Side-chain swaps in a minibinder against a Halocatena DUF3006 family protein

The site on this DUF3006 family protein from Halocatena posed a problem of mixed chemistry. A helix offered hydrophobic side chains interspersed with lysines, while the strands presented acidic, basic and aromatic groups close together. A binder, here one of 89 residues, had to cover the nonpolar surface while accommodating charges of both signs. All structures and outcomes described here were computed, and none was measured in an assay.

Target sequence: MTEYRVSFDAIEDEVAKLILYKDGEFQEHLRYRIEELPDGAERNHLGGDFRPEFDDEGTITALHYDEELSERKREEAKEGVKRFKEKLEDS

Starting binder sequence: VRRYRSSAGRYLNLDLSDDDVERALRLLRLIAEKESIPYSIRRAARIVAAIIRNPDEEPPEVARFDPPPTTLEELLDALARGPEITEVR

Backbone model:
């Protein structure tokens, strides 16, 4: 079974910038105006991960927030920032 | 492997796995938002992230890394040294 994941990477000029992954591989950049985000996604989900729902034509109709995956990836990124700050203090 | 270049590789010459692209984007966004990190570094992080998110677009600004990083680890080391930022007009 093919597994899709969507990450919400940035908001630039009120445009949400997302990435679609298929089986862990980058597939497509997705862009939505914030007010036009698929059902289930909101501005405050920035940095989060979702399971997409598709219609028969392959269009995303909903984004189901994956809280556990999102928290795991957020914690990994926070550890990376801590190590980066340590580099700054040592330089 | 996905390639990200600035100034034909003179200042940025990244070769990132799909996993490293994802990790880079998450990390650069958090660095760019962290107020305890100096502004020039936060701005450079935003510029690099924009290059990764928009690989077919010409960036309005250039972060100058010398030598140019090729890996995520090298990028983070280079960011910590405080790269110069130049507008491209």
């Amino acid at each position: 079974m093919t597994e899709y994941r969507v990450s919400f990477d940035a908001i630039e000029d009120e445009v949400a910038k997302l990435i679609l992954y298929k089986d862990g591989e980058f597939q497509e950049h997705l862009r939505y105006r914030i007010e036009e985000l698929p059902d289930g996604a909101e501005r405050n989900h920035l940095g989060g991960d979702f399971r997409p729902e598709f219609d028969d034509e392959g269009t995303i109709t909903a984004l189901h927030y994956d809280e556990e995956l999102s928290e795991r990836k957020r914690e990994e990124a926070k550890e990376g920032v801590k190590r980066f700050k340590e580099k700054l203090e040592d330089s | 492997v996905r390639r990200y270049r600035s100034s034909a590789g003179r200042y940025l010459n990244l070769d990132l796995s799909d996993d490293d692209v994802e990790r880079a984007l998450r990390l650069l966004r958090l660095i760019a938002e962290k107020e305890s990190i100096p502004y020039s570094i936060r701005r450079a992080a935003r510029i690099v992230a924009a290059i990764i998110r928009n690989p077919d677009e010409e960036p309005p600004e250039v972060a100058r890394f010398d030598p140019p990083p090729t890996t995520l680890e090298e990028l983070l080391d280079a960011l910590a040294r405080g790269p110069e930022i130049t507008e491209v007009r």

In the starting model, binder helix 1 spanned both surfaces, with Glu22 and Arg26 among charged target residues and Leu27, Leu30 and Ile31 against the target helix. Binder Ile37, Ile41 and part of helix 3 gathered around target Phe84. Each mutant was built on and compared with the working design, the best found up to that point.

The first mutant changed Glu22 to Asp in binder helix 1, and predicted affinity was higher. Like the glutamate, the aspartate formed salt bridges with target Arg5 and Lys73 and packed on target Tyr21. It remained near the like charge of target Asp49 and was now also near target Asp9, so the contacts did not explain the gain. The shorter side chain may have held its charge in place with less loss of flexibility. Asp22 was carried forward.

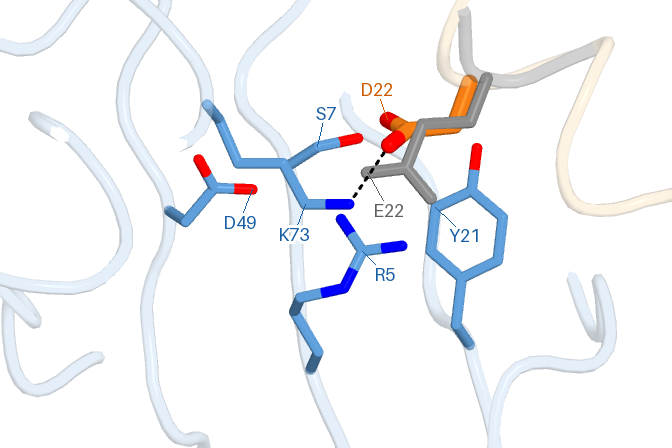
Glu22 to Asp near target Arg5, Tyr21, Asp49 and Lys73, with the old side chain gray, the new one orange and target residues blue. Only one of the repeated predictions is pictured each time, with dashes for its possible hydrogen bonds; a bond that most other predictions lack is treated as absent in the text.

A mutant combining Arg29 to Ala, Leu30 to Tyr and Leu79 to Tyr scored far below the working design. No reliable bound arrangement emerged. In helix 1, Arg29 had only grazed the target, whereas Leu30 had rested on target Ala77, Lys78 and Val81; Leu79 in helix 3 had met target Phe84. Tyrosines may have been too bulky for these places, but the swaps could not be judged separately.

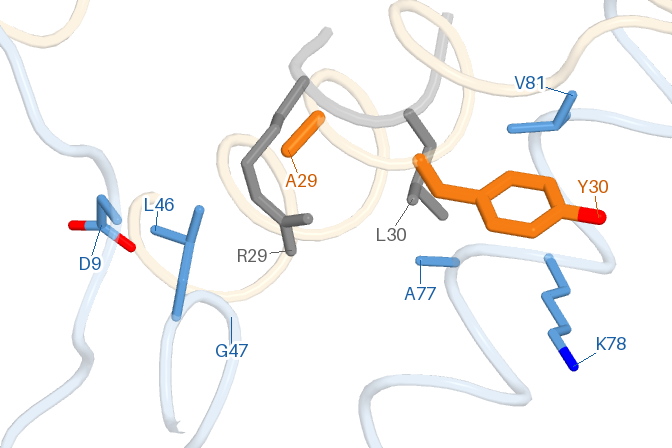
Leu30 to Tyr and Arg29 to Ala, overlaid on the earlier pose, with target Asp9, Gly47, Ala77, Lys78 and Val81.

With Asp22 changed to Val, computed binding went down sharply. The model could not place the binder with confidence. Valine has no charge to offer target Arg5 and Lys73, which suggested that the aspartate's salt bridges helped to locate helix 1.

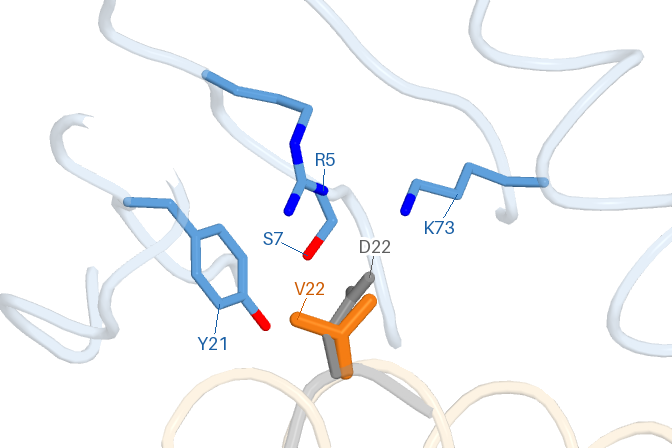
Asp22 to Val with target Arg5, Ser7, Tyr21 and Lys73.

Arg29 to Ala, made alone, was inferior by the score. The arginine had brushed target Asp9 and Gly47, and the alanine made no consistent contact. So little was lost that the cause was uncertain, although a positive charge near target Asp9 may have been useful even without close pairing.

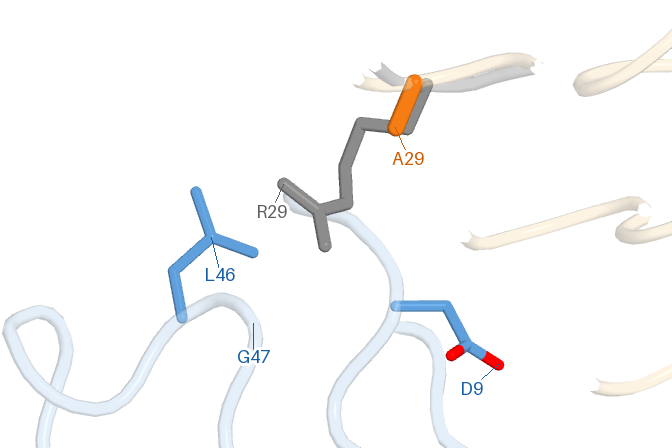
Arg29 to Ala with target Asp9, Leu46 and Gly47.

Swapping Leu76 to Phe in helix 3 was predicted to be harmful. Both side chains packed on target Phe84. Elsewhere, binder Arg29 gained a salt bridge with target Asp9, binder Val21 reached target Phe26, and binder Asp18 switched to a backbone-to-backbone hydrogen bond with Phe26. These contacts did not account for the decline, but a second aromatic ring beside target Phe84 evidently brought no net advantage.

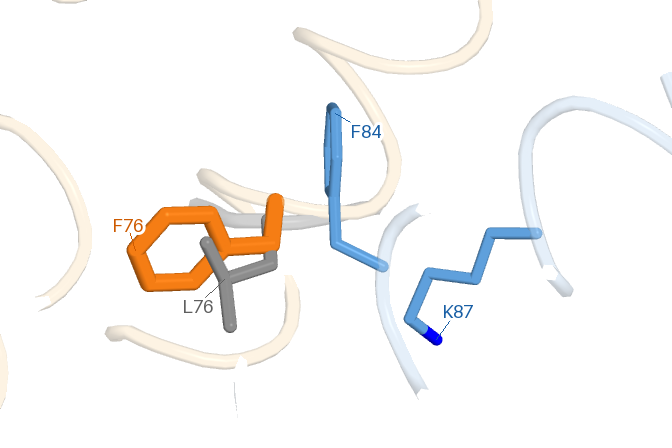
Leu76 to Phe with target Phe84 and Lys87.

Leu79 to Asp, also in helix 3, gave a much lower predicted affinity. The leucine had lain against target Phe84, and the mutant yielded no trustworthy complex. A carboxylate is costly to strip of water beside a nonpolar ring, and it may also have disturbed the binder's own packing.

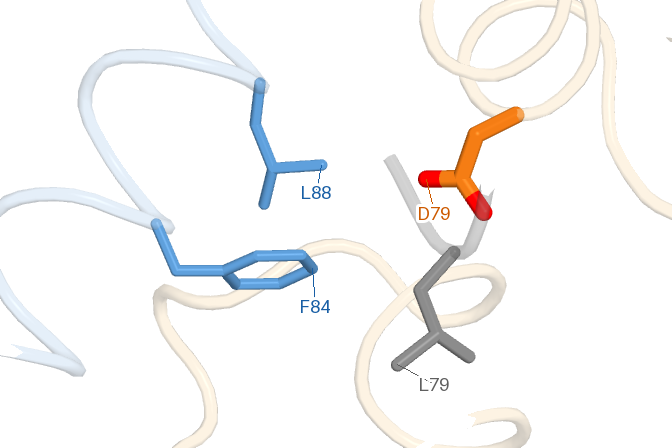
Leu79 to Asp, overlaid on the earlier pose, with target Phe84 and Leu88.

The next mutant carried Arg2 to His, Pro55 to Glu and Leu79 to Ile, and it was greatly inferior by the score. Its position on the target was unresolved. The binder loop residues Arg2 and Pro55 had packed on target Phe26 and His29, respectively. Isoleucine preserved the hydrophobic character facing target Phe84 but branches closer to the backbone. Either that change of shape or the altered loops could have been responsible.

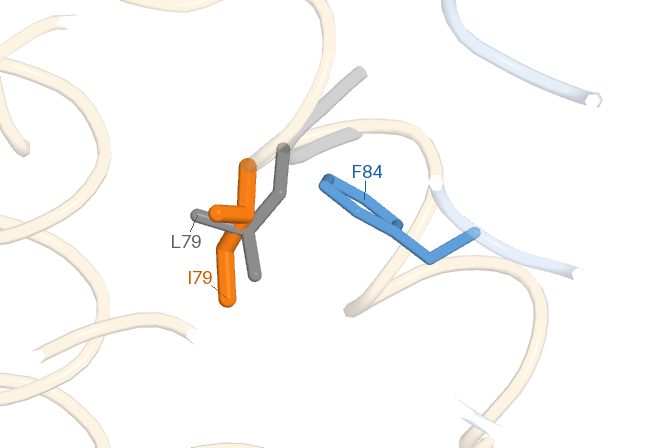
Leu79 to Ile, overlaid on the earlier pose, with target Phe84.

Arg53 to His, Pro55 to Leu and Ala80 to Gln together drove computed binding far down. At the end of helix 2, Arg53 had formed a salt bridge with target Glu12. The histidine lacked it, although it packed on target Asp9 and Lys17 and made backbone hydrogen bonds to target His29 and Arg31. Binder Asn54 also lost its hydrogen bond to target Glu12, and Leu55 hardly reached target His29. In helix 3, Gln80 still met target Phe84 but touched target Leu88 instead of Lys87. The loss of partners for target Glu12 was a plausible cause, though not an isolated one.

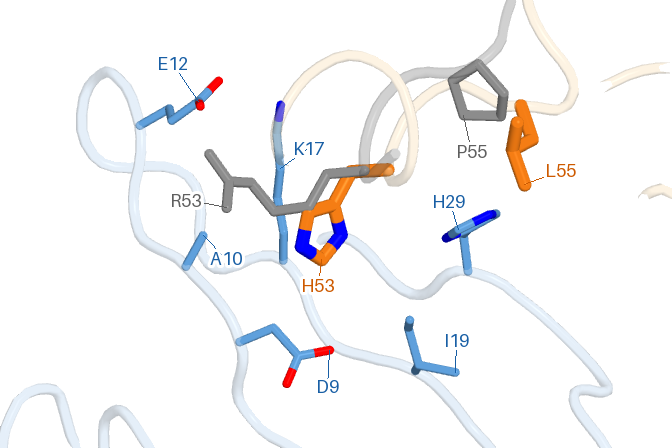
Arg53 to His and Pro55 to Leu with target Asp9, Glu12, Lys17 and His29.

The combination of Ile31 to Trp, Ile41 to Trp and Ala80 to Asp was predicted to be very harmful. No dependable binding mode was found. The original residues, one from each binder helix, had all converged on target Phe84, with Ile41 also touching target Leu88. Adding large indole rings and a charge probably overcrowded this cluster or made it too polar.

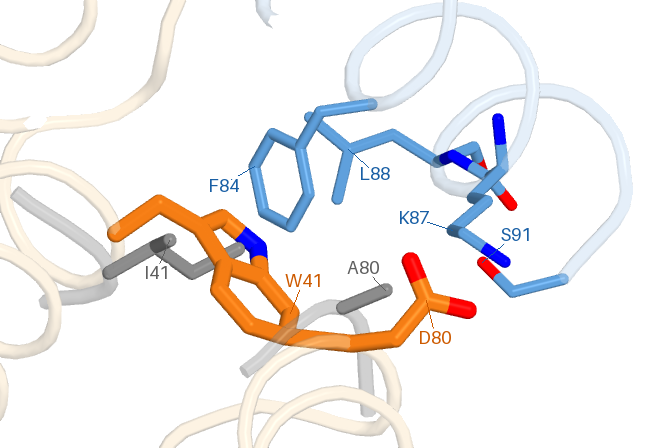
Ala80 to Asp and Ile41 to Trp, overlaid on the earlier pose, with target Phe84, Lys87 and Leu88.

When Asp22 was changed to Trp, the mutant scored far below the working design. Its placement was again uncertain. Tryptophan might in principle stack on target Tyr21, but it cannot form salt bridges with target Arg5 and Lys73. Together with the valine result, this suggested that hydrophobic surface was no substitute for charge here.

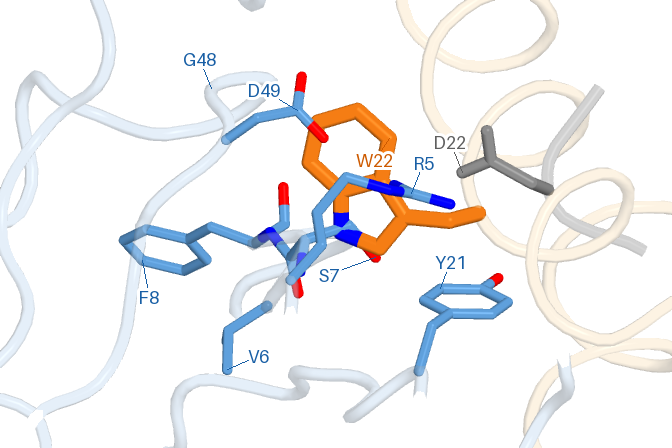
Asp22 to Trp, overlaid on the earlier pose, with target Arg5, Ser7, Tyr21 and Asp49.

For Val21 to Leu, Ile37 to Tyr and Arg53 to Glu in combination, predicted affinity was much lower. The model settled on no clear complex. Val21 in helix 1 had been marginal to the interface, but the loop residue Ile37 had nestled against target Phe84, Lys85 and Leu88, where tyrosine may not have fitted. Glu53 would also have set a negative charge beside target Glu12, the arginine's former partner. Either could have contributed.

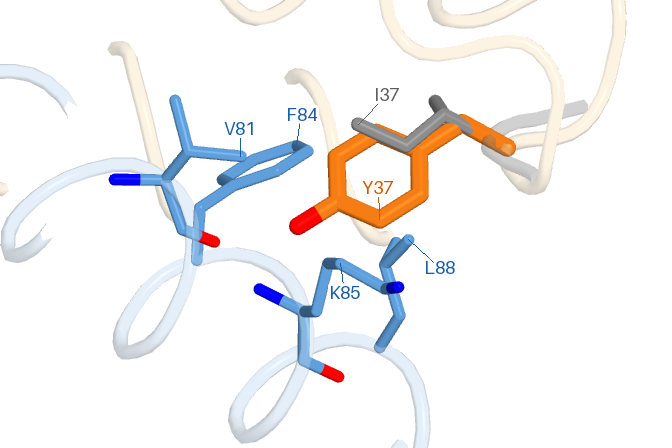
Ile37 to Tyr, overlaid on the earlier pose, with target Val81, Phe84, Lys85 and Leu88.

A mutant with Arg53 to Lys, Asn54 to Gln and Leu79 to Asn was far inferior by the score. It could not be positioned reliably. The first two swaps were conservative, but they changed the geometry of Arg53, which had paired with target Glu12, and the reach of Asn54, which had hydrogen-bonded to target Glu12, Lys17 and Arg31. The third put a polar amide where leucine had met target Phe84, and might have been enough by itself.

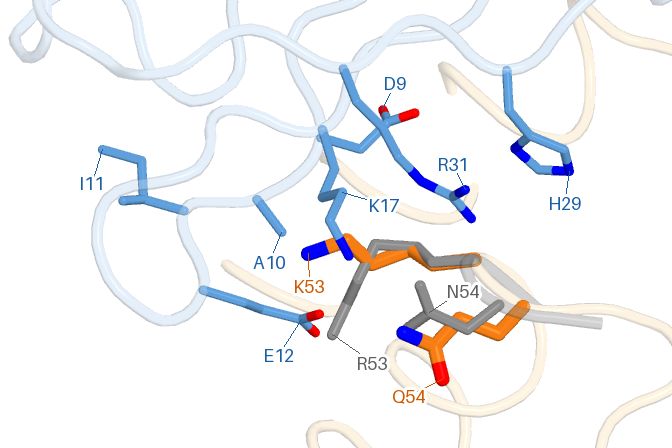
Arg53 to Lys and Asn54 to Gln, overlaid on the earlier pose, with target Glu12, Lys17, His29 and Arg31.

Computed binding went down steeply with Asp22 to Val, Arg26 to Glu and Ile37 to Thr. No convincing pose was obtained. Besides removing the charge of Asp22, these swaps reversed that of binder Arg26, which had formed a salt bridge with target Asp49, and reduced the nonpolar surface offered to target Phe84 and Leu88. Since Val22 alone had been very damaging, little could be learned about the other two.

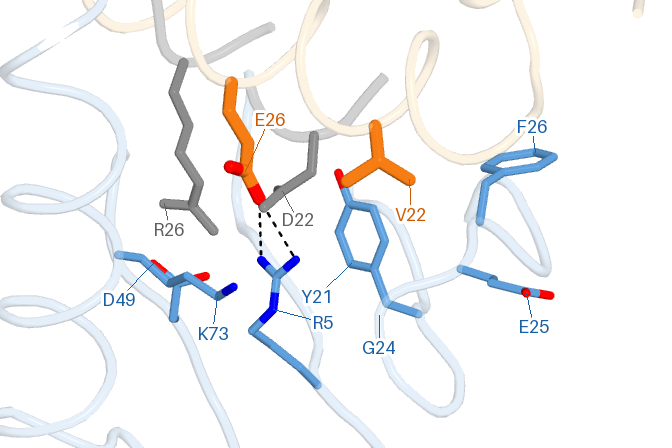
Asp22 to Val and Arg26 to Glu with target Arg5, Tyr21, Asp49 and Lys73.

A mutant bearing Val21 to Leu, Lys34 to Asp and Ala80 to Lys scored above the working design. In the loop after helix 1, Lys34 had sat near the like charge of target Lys85, and Asp34 turned that repulsion into a salt bridge. Lys80 kept the alanine's contacts with target Phe84 and Lys87 and extended to target Leu88, presumably through its long aliphatic stem. Leu21 only skimmed target Phe26.

Elsewhere, binder Tyr4 gained packing on target Phe26 and binder Leu27 on target Ala77, while binder Asp77 lost its salt bridge with target Lys87 and binder Leu79 its contact with target Phe84. The charge reversal was the simplest explanation for the gain, but no mutant isolated it. All three swaps entered the working design.

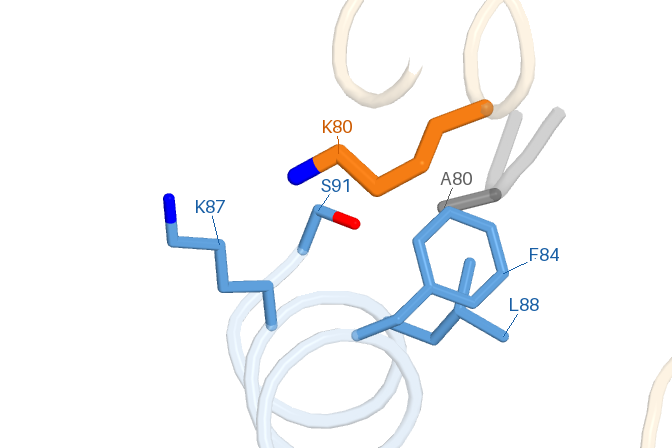
Ala80 to Lys with target Phe84, Lys87, Leu88 and Ser91.

Arg10 to Gly, Asp22 to Ala and Leu75 to Phe were jointly predicted to be harmful. Binder positions 10, in a loop, and 75, in helix 3, made no persistent target contact before or after. Ala22 still packed on target Tyr21 but gave up the salt bridges with target Arg5 and Lys73, the likeliest source of the decline. Binder Tyr4 also left target Phe26, while binder Asn54 gained a hydrogen bond to target Arg31.

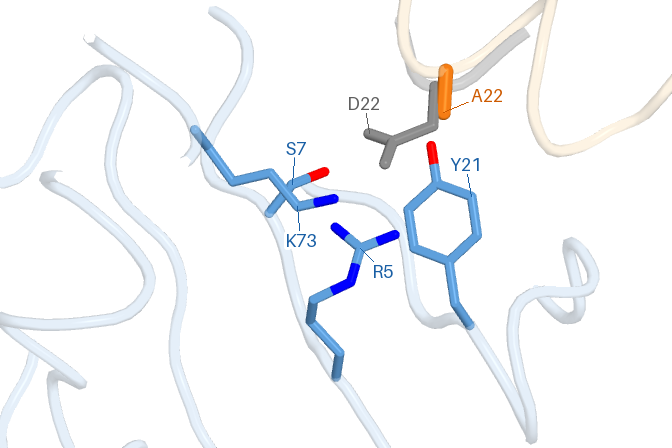
Asp22 to Ala with target Arg5, Ser7, Tyr21 and Lys73.

With Ile52 swapped to Phe in helix 2, predicted affinity was lower. Both side chains made only glancing contact with target His29, and binder Leu30 gained packing on target Lys78. The interface offered no explanation, and the ring may instead have fitted poorly within the binder.

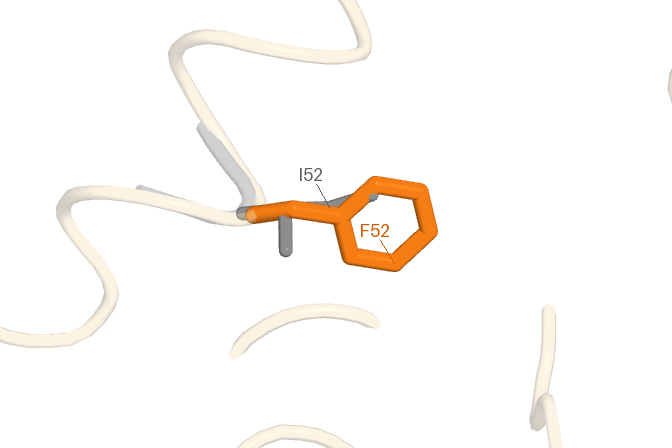
Ile52 to Phe, with no target residue close enough to be drawn.

Asp22 to Val, now made in the design containing Leu21, Asp34 and Lys80, was again far inferior by the score. This time a pose was obtained, in which the valine lay on target Ile19 and Phe26 instead of Arg5, Tyr21 and Lys73. Binder Asp18 lost its packing on target Glu25 and its hydrogen bond to the backbone of target Phe26, and binder Tyr4 lost that ring as well. Without the acidic anchor, helix 1 appeared to have shifted on the strands.

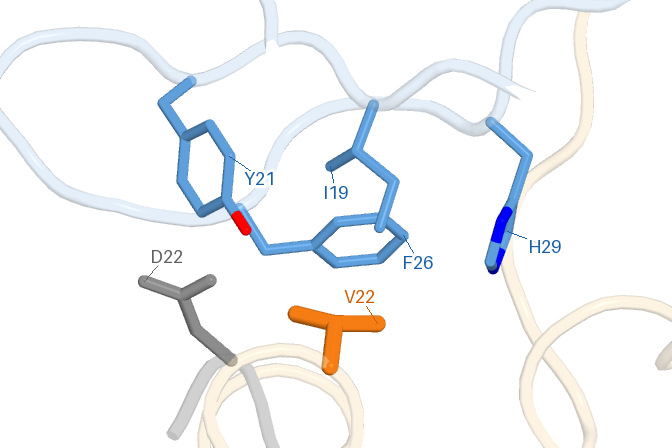
Asp22 to Val, with the old binder overlaid on the new pose, near target Ile19, Tyr21, Phe26 and His29.

The best design overall combined Glu22 to Asp with Val21 to Leu, Lys34 to Asp and Ala80 to Lys. It scored far above the starting design, and its interface was modelled with confidence.

Final binder sequence: VRRYRSSAGRYLNLDLSDDDLDRALRLLRLIAEDESIPYSIRRAARIVAAIIRNPDEEPPEVARFDPPPTTLEELLDALKRGPEITEVR

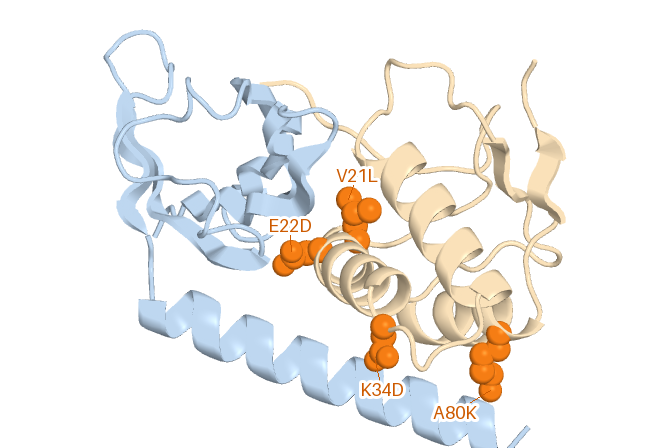
The whole final complex, with the target pale blue, the binder pale orange and side chains that differ from the start as orange spheres.

On the target's strands, the predictions favored an acid at binder position 22 to pair with target Arg5 and Lys73, with aspartate preferred to glutamate. They also favored keeping Arg29, despite its faint contacts. The best model retained binder Arg26 against target Asp49, binder Arg53 and Asn54 around target Glu12, and binder Tyr4 and Asp18 on target Phe26, although none of these was tested singly.

Along the target helix, the favored design used aliphatic side chains: binder Leu27 and Leu30 on target Ala77 and Val81, and binder Ile31, Ile37, Ile41 and Leu76 around target Phe84. At the rim, it placed an acid at binder position 34 opposite target Lys85 and a long side chain at position 80 reaching target Leu88, both supported only as part of a combined mutant. The predictions argued against nonpolar residues at binder position 22, aspartate in place of Leu79, and phenylalanine at positions 52 and 76. Combined mutants further cautioned against crowding the hydrophobic cluster with large aromatics or disturbing the partners of target Glu12.